# Tuning an antibody Fv against prefoldin subunit alpha

The starting design was an antibody Fv that lay across the helices of its target, prefoldin subunit alpha from Syntrophoarchaeum.

Target sequence: MGGNIDREKIQGMIARLRQLQVQTESYTHQIAAVQASLTDHEKAIQTLSAVEKMDEGGELLVSVGAGAAIYATLARRDKVIIGLGGGVSAEKNLKEAVEILTKRQEELSESHKRLTEMLANVEAEAQKIEREMQAISAQIEQQRQG

Starting design: VH: QVQLQESGPGLVKPSETLSLTCTVSGFFLLIMNLHWVRQAPGKGLEWLGVIDDIMEITYNTPFTSRLTISVDTSKNQFSLKLSSVTAADTAVYYCARLFLNYLSHWGQGTLVTVSS VL: EIVLTQSPDFQSVTPKEKVTITCRASQSVSNYFHWYQQKPDQSPKLLIKHVYLAASGIPSRFSGSGSGTDFTLTINSLEAEDAATYYCQQSKSLPLTFGQGTKLEIK

A model of the two together, with the target as the first chain:
Amino acid sequence: MGGNIDREKIQGMIARLRQLQVQTESYTHQIAAVQASLTDHEKAIQTLSAVEKMDEGGELLVSVGAGAAIYATLARRDKVIIGLGGGVSAEKNLKEAVEILTKRQEELSESHKRLTEMLANVEAEAQKIEREMQAISAQIEQQRQG
Amino acid sequence: QVQLQESGPGLVKPSETLSLTCTVSGFFLLIMNLHWVRQAPGKGLEWLGVIDDIMEITYNTPFTSRLTISVDTSKNQFSLKLSSVTAADTAVYYCARLFLNYLSHWGQGTLVTVSS
Amino acid sequence: EIVLTQSPDFQSVTPKEKVTITCRASQSVSNYFHWYQQKPDQSPKLLIKHVYLAASGIPSRFSGSGSGTDFTLTINSLEAEDAATYYCQQSKSLPLTFGQGTKLEIK
Repeated sequence: MGGNIDREKIQGMIARLRQLQVQTESYTHQIAAVQASLTDHEKAIQTLSAVEKMDEGGELLVSVGAGAAIYATLARRDKVIIGLGGGVSAEKNLKEAVEILTKRQEELSESHKRLTEMLANVEAEAQKIEREMQAISAQIEQQRQG
Repeated sequence: QVQLQESGPGLVKPSETLSLTCTVSGFFLLIMNLHWVRQAPGKGLEWLGVIDDIMEITYNTPFTSRLTISVDTSKNQFSLKLSSVTAADTAVYYCARLFLNYLSHWGQGTLVTVSS
Repeated sequence: EIVLTQSPDFQSVTPKEKVTITCRASQSVSNYFHWYQQKPDQSPKLLIKHVYLAASGIPSRFSGSGSGTDFTLTINSLEAEDAATYYCQQSKSLPLTFGQGTKLEIK
């Protein structure tokens, strides 16, 4: 009787730990996506800031992927195109574009912080369940030896 | 407190079988994800194999012909046997527990020297 | 098999200086990436889990960063007790693999 109850309780705790592992995997994937977007925004801000310091007609390298780049000349530096979401774009001056990207970067940073906190909470819950299982294991071992 | 304790002979002759035991306390062995890792003197860490929490065993490819991992539930022990040893198998051998995708608990390690 | 390459192999550092150790994976490991500290004659000790999360009892001077294939361990103000060998490790797929190690010594 007591052995069956302990077994079912332990199996329920194992199932909960596996659910927490799935949550860990979900949060780590979401954190990776936010980090990729943060990297993209950092690169964009650096590029637009460099463009702000250039004269029109200035020479620059344009990356085309796989470590390759082409030489180009800057035709315009007064306006840039910023995506607004939903397939909509707006023309903005360089200062406005950097401000928009910086604000988005701050929002992404806050999301990264929240996701990291959620991951820490999932691990804390998993550790609590582990401590409970350790206590049950110790009780069962005592009963077998007593 | 989950505790892992390796034990073994310390010295093994070439061509013989190295046998090690990891005694597990403070948790249920059959639901643990348990790994063997070794470290040759002055060298890095080398993963050997695992018995996972559904009792499936995976060996690192170079060791598949020589390595056997097993459990003894009555003694709460996780074991390793490595056959046909040479001096290259001289190392500190660790058992370790994987929890939430990281090696959370390590034994203290046991040195095995392969020498005549 | 996912190969992890650490840099540098060895570094001699003055106390209170900032230390940076890098690790590059041969393919993406997402956030299944961890750092371990090993002092002489001791077993490895978990330092940073899932790229960013310090293990229990780890001083705040240790931090991790990176994503995908490129990862960094930072010690912001080195203490004498931090002299050790540091290993990165991936757990995305079997076999589990470790970096070759970075030995950190105090000047």

All structures and binding effects described here came from computational prediction, not laboratory measurement. Binder residues are marked HC (heavy chain) or LC (light chain) and numbered sequentially along each chain.

HC Phe27, Phe28 and Ile31 covered a largely hydrophobic patch around target Ile10, Ile14 and Met133. HC Asp53, HC Arg97 and LC Lys49 formed salt bridges with target Arg18, Glu130 and Glu123, respectively. This design was the first baseline, the best design so far on which each variant was built.

## Variant 1

This variant put proline in place of HC Phe28, leucine in place of HC Asn101, valine in place of LC Leu53 and glutamate in place of LC Ala55. On the target, the phenylalanine had touched Ile10, Met133 and Ser137, the asparagine Gln21, and the original leucine Thr116 and Leu119. The alanine had no steady partner.

The variant was predicted to underperform the baseline and was dropped. No reliable pose emerged to explain why.

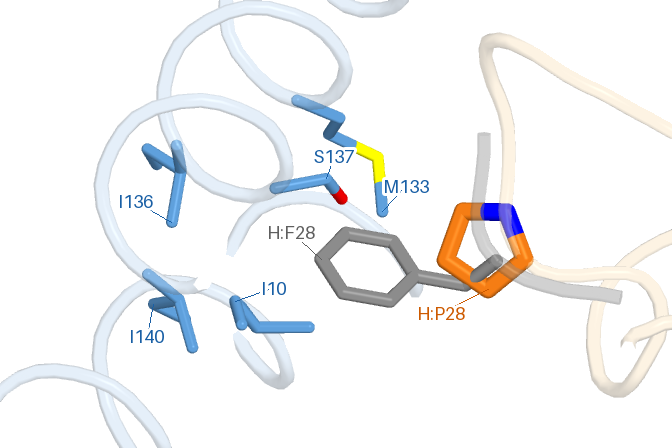
Proline in place of HC Phe28 near target Ile10 and Met133, with the old side chain gray, the new one orange and target residues blue. In every panel, a dashed line is a polar contact in that particular model; some don't hold up in repeat predictions, and the text doesn't count them.

## Variant 2

Lysine went in place of HC Gly26, methionine in place of HC Phe99, asparagine in place of LC Tyr32 and tyrosine in place of LC His50. The phenylalanine had rested on target Leu17, Ala126 and Glu130, and the histidine had hydrogen-bonded to target Glu123. The other two made only glancing contact.

Predicted affinity decreased, so the baseline stayed. The pose was too uncertain to implicate any one mutation.

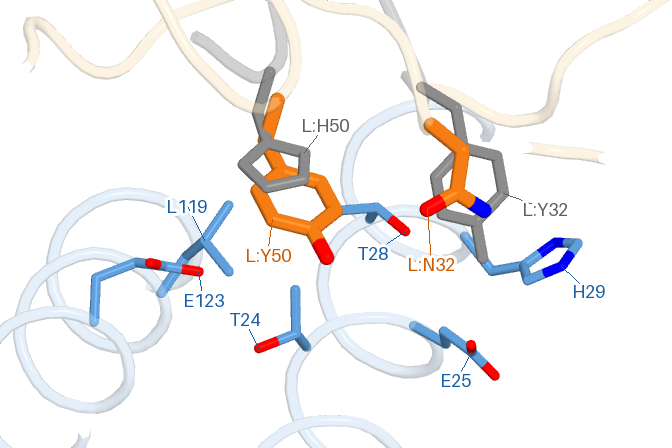
Tyrosine in place of LC His50 and asparagine in place of LC Tyr32, near target Glu25, Thr28 and Glu123.

## Variant 3

Proline in place of LC Asn31, which had touched target Thr28, joined leucine in place of HC Asn101 and valine in place of LC Leu53.

With these in place, modelled binding was weaker than for the baseline, which was retained. No dependable pose was available to interpret.

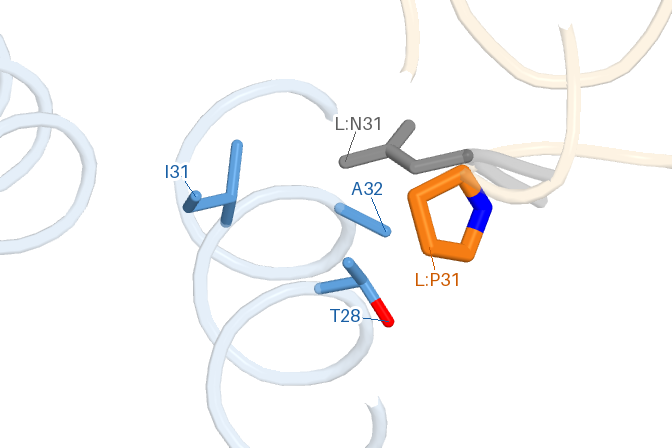
Proline in place of LC Asn31, overlaid on the earlier pose near target Thr28, Ile31 and Ala32.

## Variant 4

This variant combined proline in place of HC Phe28, histidine in place of HC Phe99 and serine in place of LC Tyr52. Both phenylalanines had lain against the target, while the tyrosine had hydrogen-bonded to target Gln35 and touched target His112.

It was predicted to underperform the baseline by a wide margin and was discarded. Changing three aromatic contacts together may have cost too much packing, though the pose was unresolved.

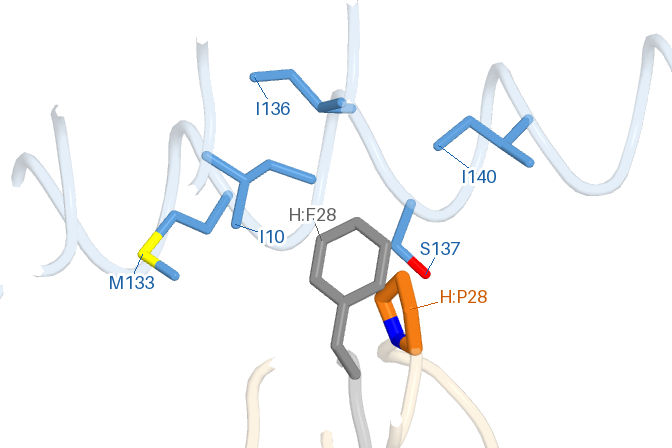
Proline in place of HC Phe28, near target Ile10, Met133 and Ser137.

## Variant 5

Glutamate went in place of HC Met55, leucine in place of HC Asn101, proline in place of LC Asn31 and histidine in place of LC Ser91. Only the asparagines had held steady contacts, with target Gln21 and Thr28, respectively.

Predicted affinity increased, and this became the baseline. HC Leu101 settled against target Thr24 and Glu25, and LC Pro31 against target Thr28, His29 and Ala32. LC Tyr32 gained hydrogen bonds to target Glu25 and His29, while LC Tyr52 lost its bond to target Gln35. A closer fit along this helix probably helped, but the leucine and proline also appeared in variant 3, so the credit belonged to the combination.

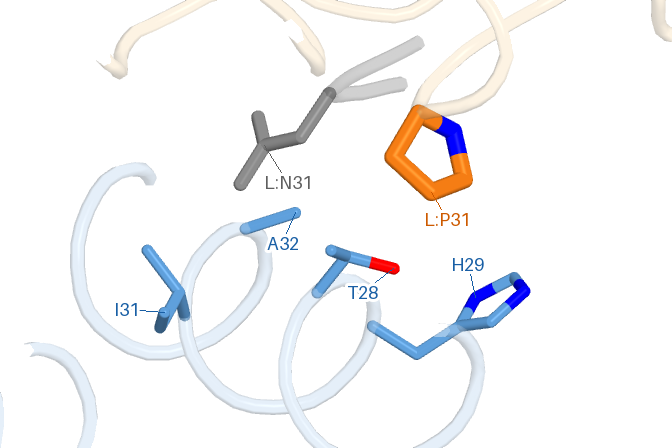
Proline in place of LC Asn31, near target Thr28, His29 and Ala32.

## Variant 6

The mutations were isoleucine in place of HC Phe27, histidine in place of HC Arg97, aspartate in place of HC Leu101 and glutamate in place of LC Tyr32. The first two positions had engaged target Glu130, and the other two target Glu25.

With these in place, computed binding was weaker, and the baseline stood. The pose shifted, the salt bridge to target Glu130 vanished, and HC Phe28 lost packing contacts. The new carboxylates may also have been repelled by target Glu25.

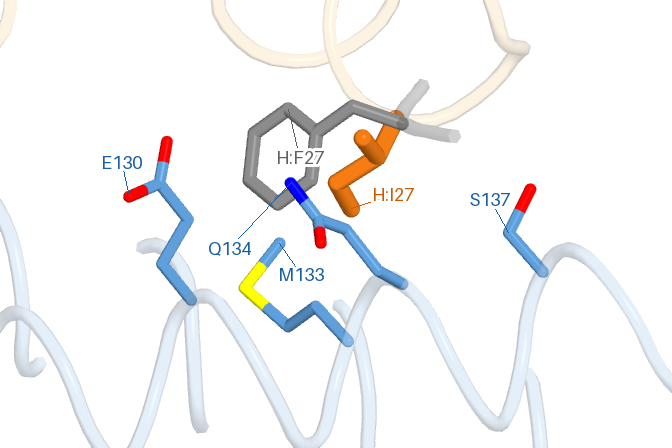
Isoleucine in place of HC Phe27, near target Glu130, Met133 and Gln134.

## Variant 7

Glutamine went in place of HC Phe27, alanine in place of HC Phe28, methionine in place of HC Ile31 and leucine in place of LC Pro31. All three HC residues had contacted target Met133, and the proline target Thr28, His29 and Ala32.

This binder was predicted to fall far below the baseline and was dropped. It had no trustworthy pose, but uncovering the hydrophobic patch was a plausible cause.

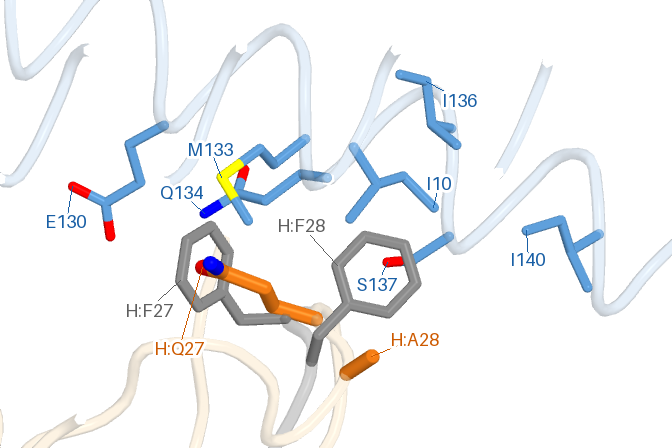
Glutamine in place of HC Phe27 and alanine in place of HC Phe28, near target Ile10, Glu130 and Met133.

## Variant 8

This variant carried proline in place of HC Phe28, threonine in place of HC Ile57 and serine in place of LC Tyr52. The phenylalanine had spanned target Ile10, Met133, Ile136, Ser137 and Ile140, and the tyrosine had touched target Gln35. The isoleucine had no lasting contact.

Predicted affinity decreased, leaving the baseline unchanged. None of the new residues steadily engaged the target, suggesting that lost aromatic packing went uncompensated.

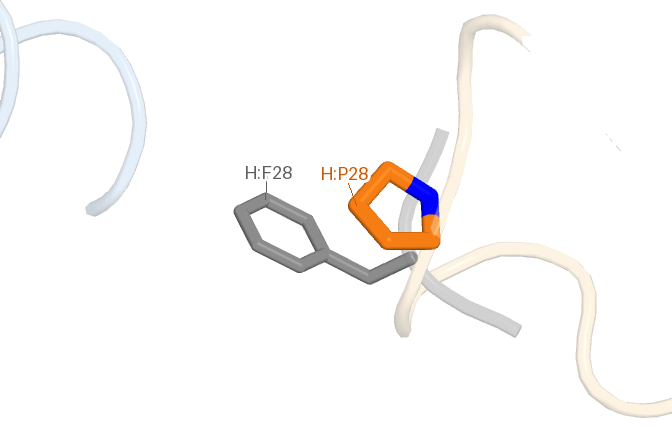
Proline in place of HC Phe28, with the old binder overlaid on the new pose and no target residue close enough to draw.

## Variant 9

Proline in place of HC Phe28 and serine in place of LC Tyr52 returned, with asparagine in place of HC Leu101 and lysine in place of LC Tyr32. The latter two positions had both contacted target Glu25.

With all four in place, modelled binding was about the same, and the baseline was kept. LC Lys32 formed a salt bridge with target Glu25, perhaps offsetting the faint contacts of the other three.

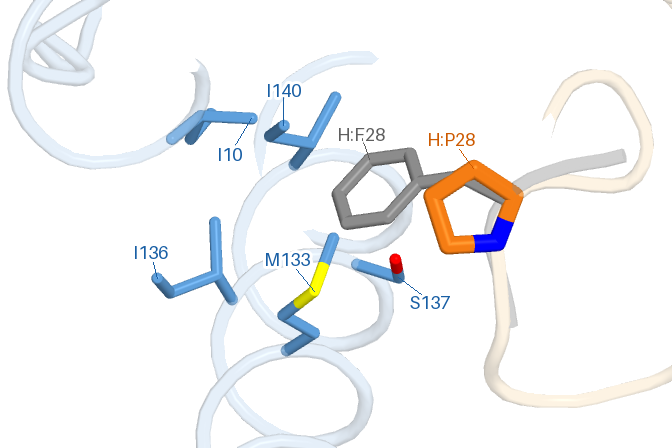
Proline in place of HC Phe28, near target Met133, Ser137 and Ile140.

## Variant 10

Aspartate went in place of LC Ser30, lysine in place of LC Tyr32 and threonine in place of LC Tyr52. These had respectively grazed target Ala32, hydrogen-bonded to target Glu25 and His29, and leaned on target Gln35.

The variant was predicted to match the baseline and was not adopted. This time the lysine only brushed target Glu25, so its salt bridge seemed to depend on context. The contacts did not explain the even result.

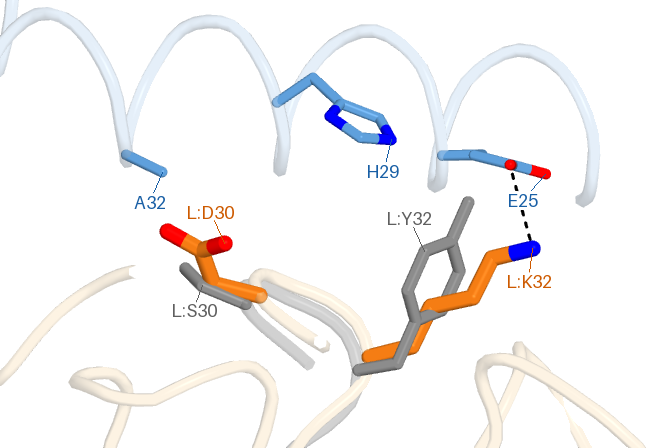
Lysine in place of LC Tyr32 and aspartate in place of LC Ser30, near target Glu25, His29 and Ala32.

## Variant 11

The mutations were glutamine in place of HC Gly26, arginine in place of HC Leu101 and tyrosine in place of LC His50. On the target, the glycine had grazed Gln134, the leucine had rested on Thr24 and Glu25, and the histidine on Thr28.

Computed affinity decreased, and the baseline held. Yet HC Gln26 hydrogen-bonded to target Glu141, HC Arg101 paired with target Glu25, and LC Tyr50 packed more broadly. Packing lost elsewhere, notably at target His29, may have outweighed these gains.

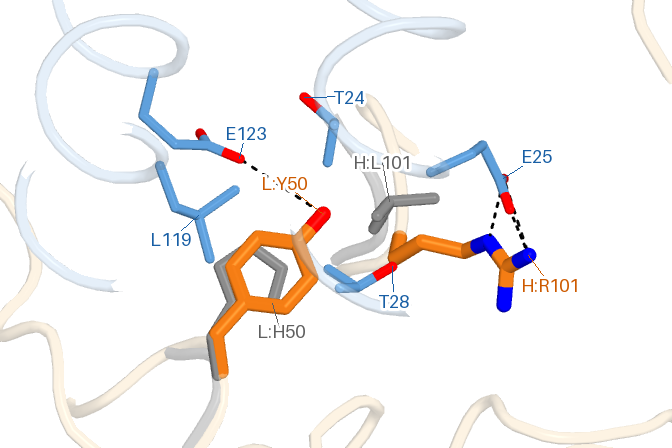
Tyrosine in place of LC His50 and arginine in place of HC Leu101 near target Thr24, Glu25 and Glu123, with the old binder overlaid on the new pose.

## Variant 12

The sole mutation was arginine in place of HC Leu101, which had lain against target Thr24 and Glu25.

With arginine in place, predicted binding was weaker, so leucine stayed. The arginine merely skimmed target Glu25, suggesting that snug packing mattered more here than complementary charge.

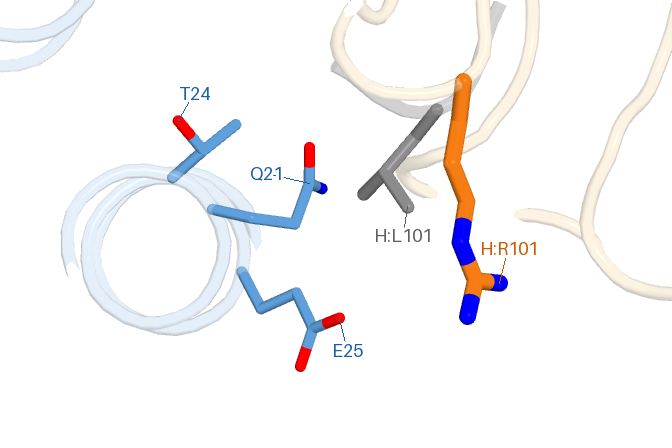
Arginine in place of HC Leu101, near target Gln21, Thr24 and Glu25.

## Variant 13

Glutamate went in place of HC Ile54, serine in place of LC Tyr52 and valine in place of LC Leu53. The tyrosine had rested on target Gln35. The isoleucine had only brushed target Arg18, and the leucine target Ile31, Thr116 and Leu119.

This variant was predicted to outperform the baseline and replaced it. LC Ser52 kept contact with target Gln35 and hydrogen-bonded to target His112, while LC Val53 nestled against target Ile31 and Leu119. HC Glu54 found no steady partner. The smaller LC neighbours may have fitted better as a pair, since earlier variants carrying just one had not improved.

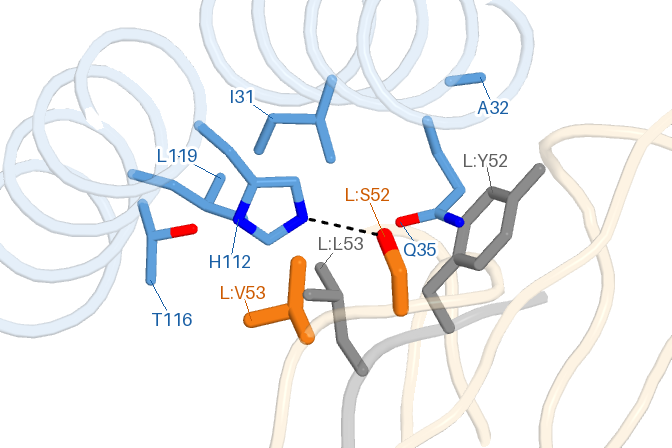
Serine in place of LC Tyr52 and valine in place of LC Leu53, near target Ile31, Gln35, His112 and Leu119.

## Variant 14

Lysine went in place of HC Tyr102, which had scarcely reached target Glu123.

Predicted affinity increased, and the mutation entered the baseline. The lysine formed a salt bridge with target Glu123, the likely source of the gain despite some packing lost elsewhere.

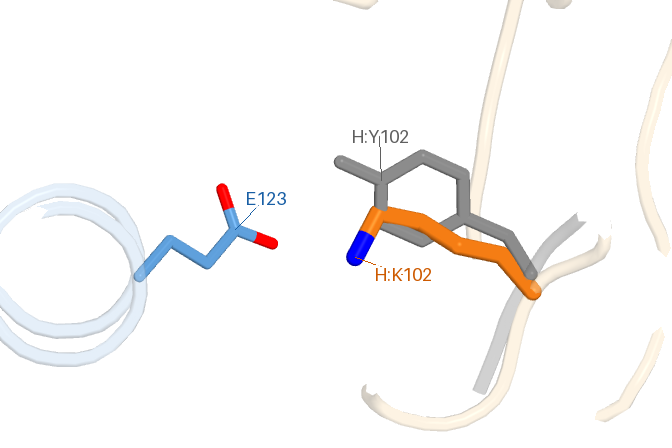
Lysine in place of HC Tyr102, near target Glu123.

## Variant 15

Arginine went in place of LC Ser52, which had touched target Gln35 and hydrogen-bonded to target His112.

With arginine in place, modelled binding was far weaker than for the baseline, so serine remained. Contact with target Gln35 survived, but the hydrogen bond disappeared, as did packing by other residues at target His29, Ile31 and Met133. The long, charged side chain probably disturbed the wider fit.

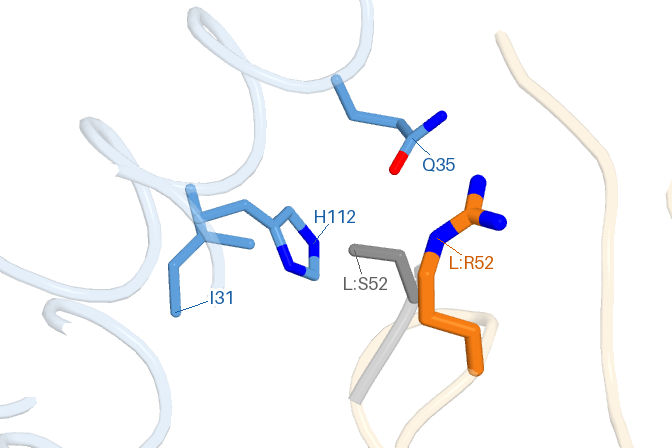
Arginine in place of LC Ser52, near target Ile31, Gln35 and His112.

## What the predictions favored

The best design was variant 14, which also carried the mutations of variants 5 and 13. It had a confidently modelled interface and was predicted to bind far better than the start.

Final design: VH: QVQLQESGPGLVKPSETLSLTCTVSGFFLLIMNLHWVRQAPGKGLEWLGVIDDEEEITYNTPFTSRLTISVDTSKNQFSLKLSSVTAADTAVYYCARLFLLKLSHWGQGTLVTVSS VL: EIVLTQSPDFQSVTPKEKVTITCRASQSVSPYFHWYQQKPDQSPKLLIKHVSVAASGIPSRFSGSGSGTDFTLTINSLEAEDAATYYCQQHKSLPLTFGQGTKLEIK

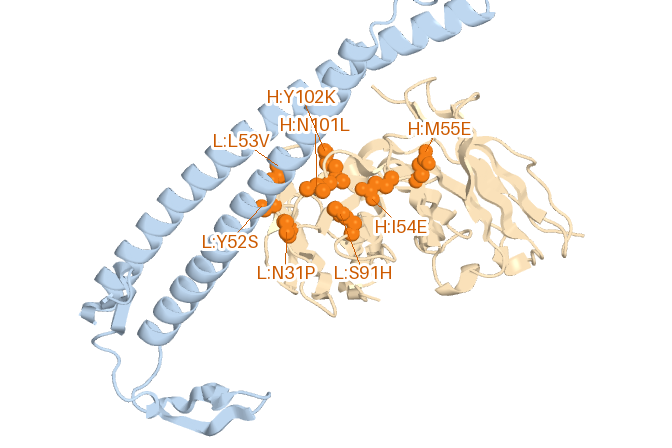
The final complex, with the target pale blue, the binder pale orange and side chains that differ from the start as orange spheres.

The predictions favored hydrophobic cover from HC Phe27, Phe28 and Ile31 over target Ile10, Ile14 and Met133, with HC Phe99 and Leu100 around target Ala126. They also favored positive partners for two target glutamates: HC Arg97 for Glu130, and HC Lys102 with LC Lys49 for Glu123.

From target Thr24 to Gln35, the preferred arrangement combined nonpolar HC Leu101, LC Pro31 and LC Val53 with hydrogen bonds from LC Tyr32, while small, polar LC Ser52 reached target His112. Only HC positions 101 and 102 and LC position 52 were tested alone, so the other preferences were less certain.

The predictions argued against arginine at HC 101 or LC 52 and, more tentatively, against placing acidic residues opposite target Glu25 or removing several aromatic contacts without compensation.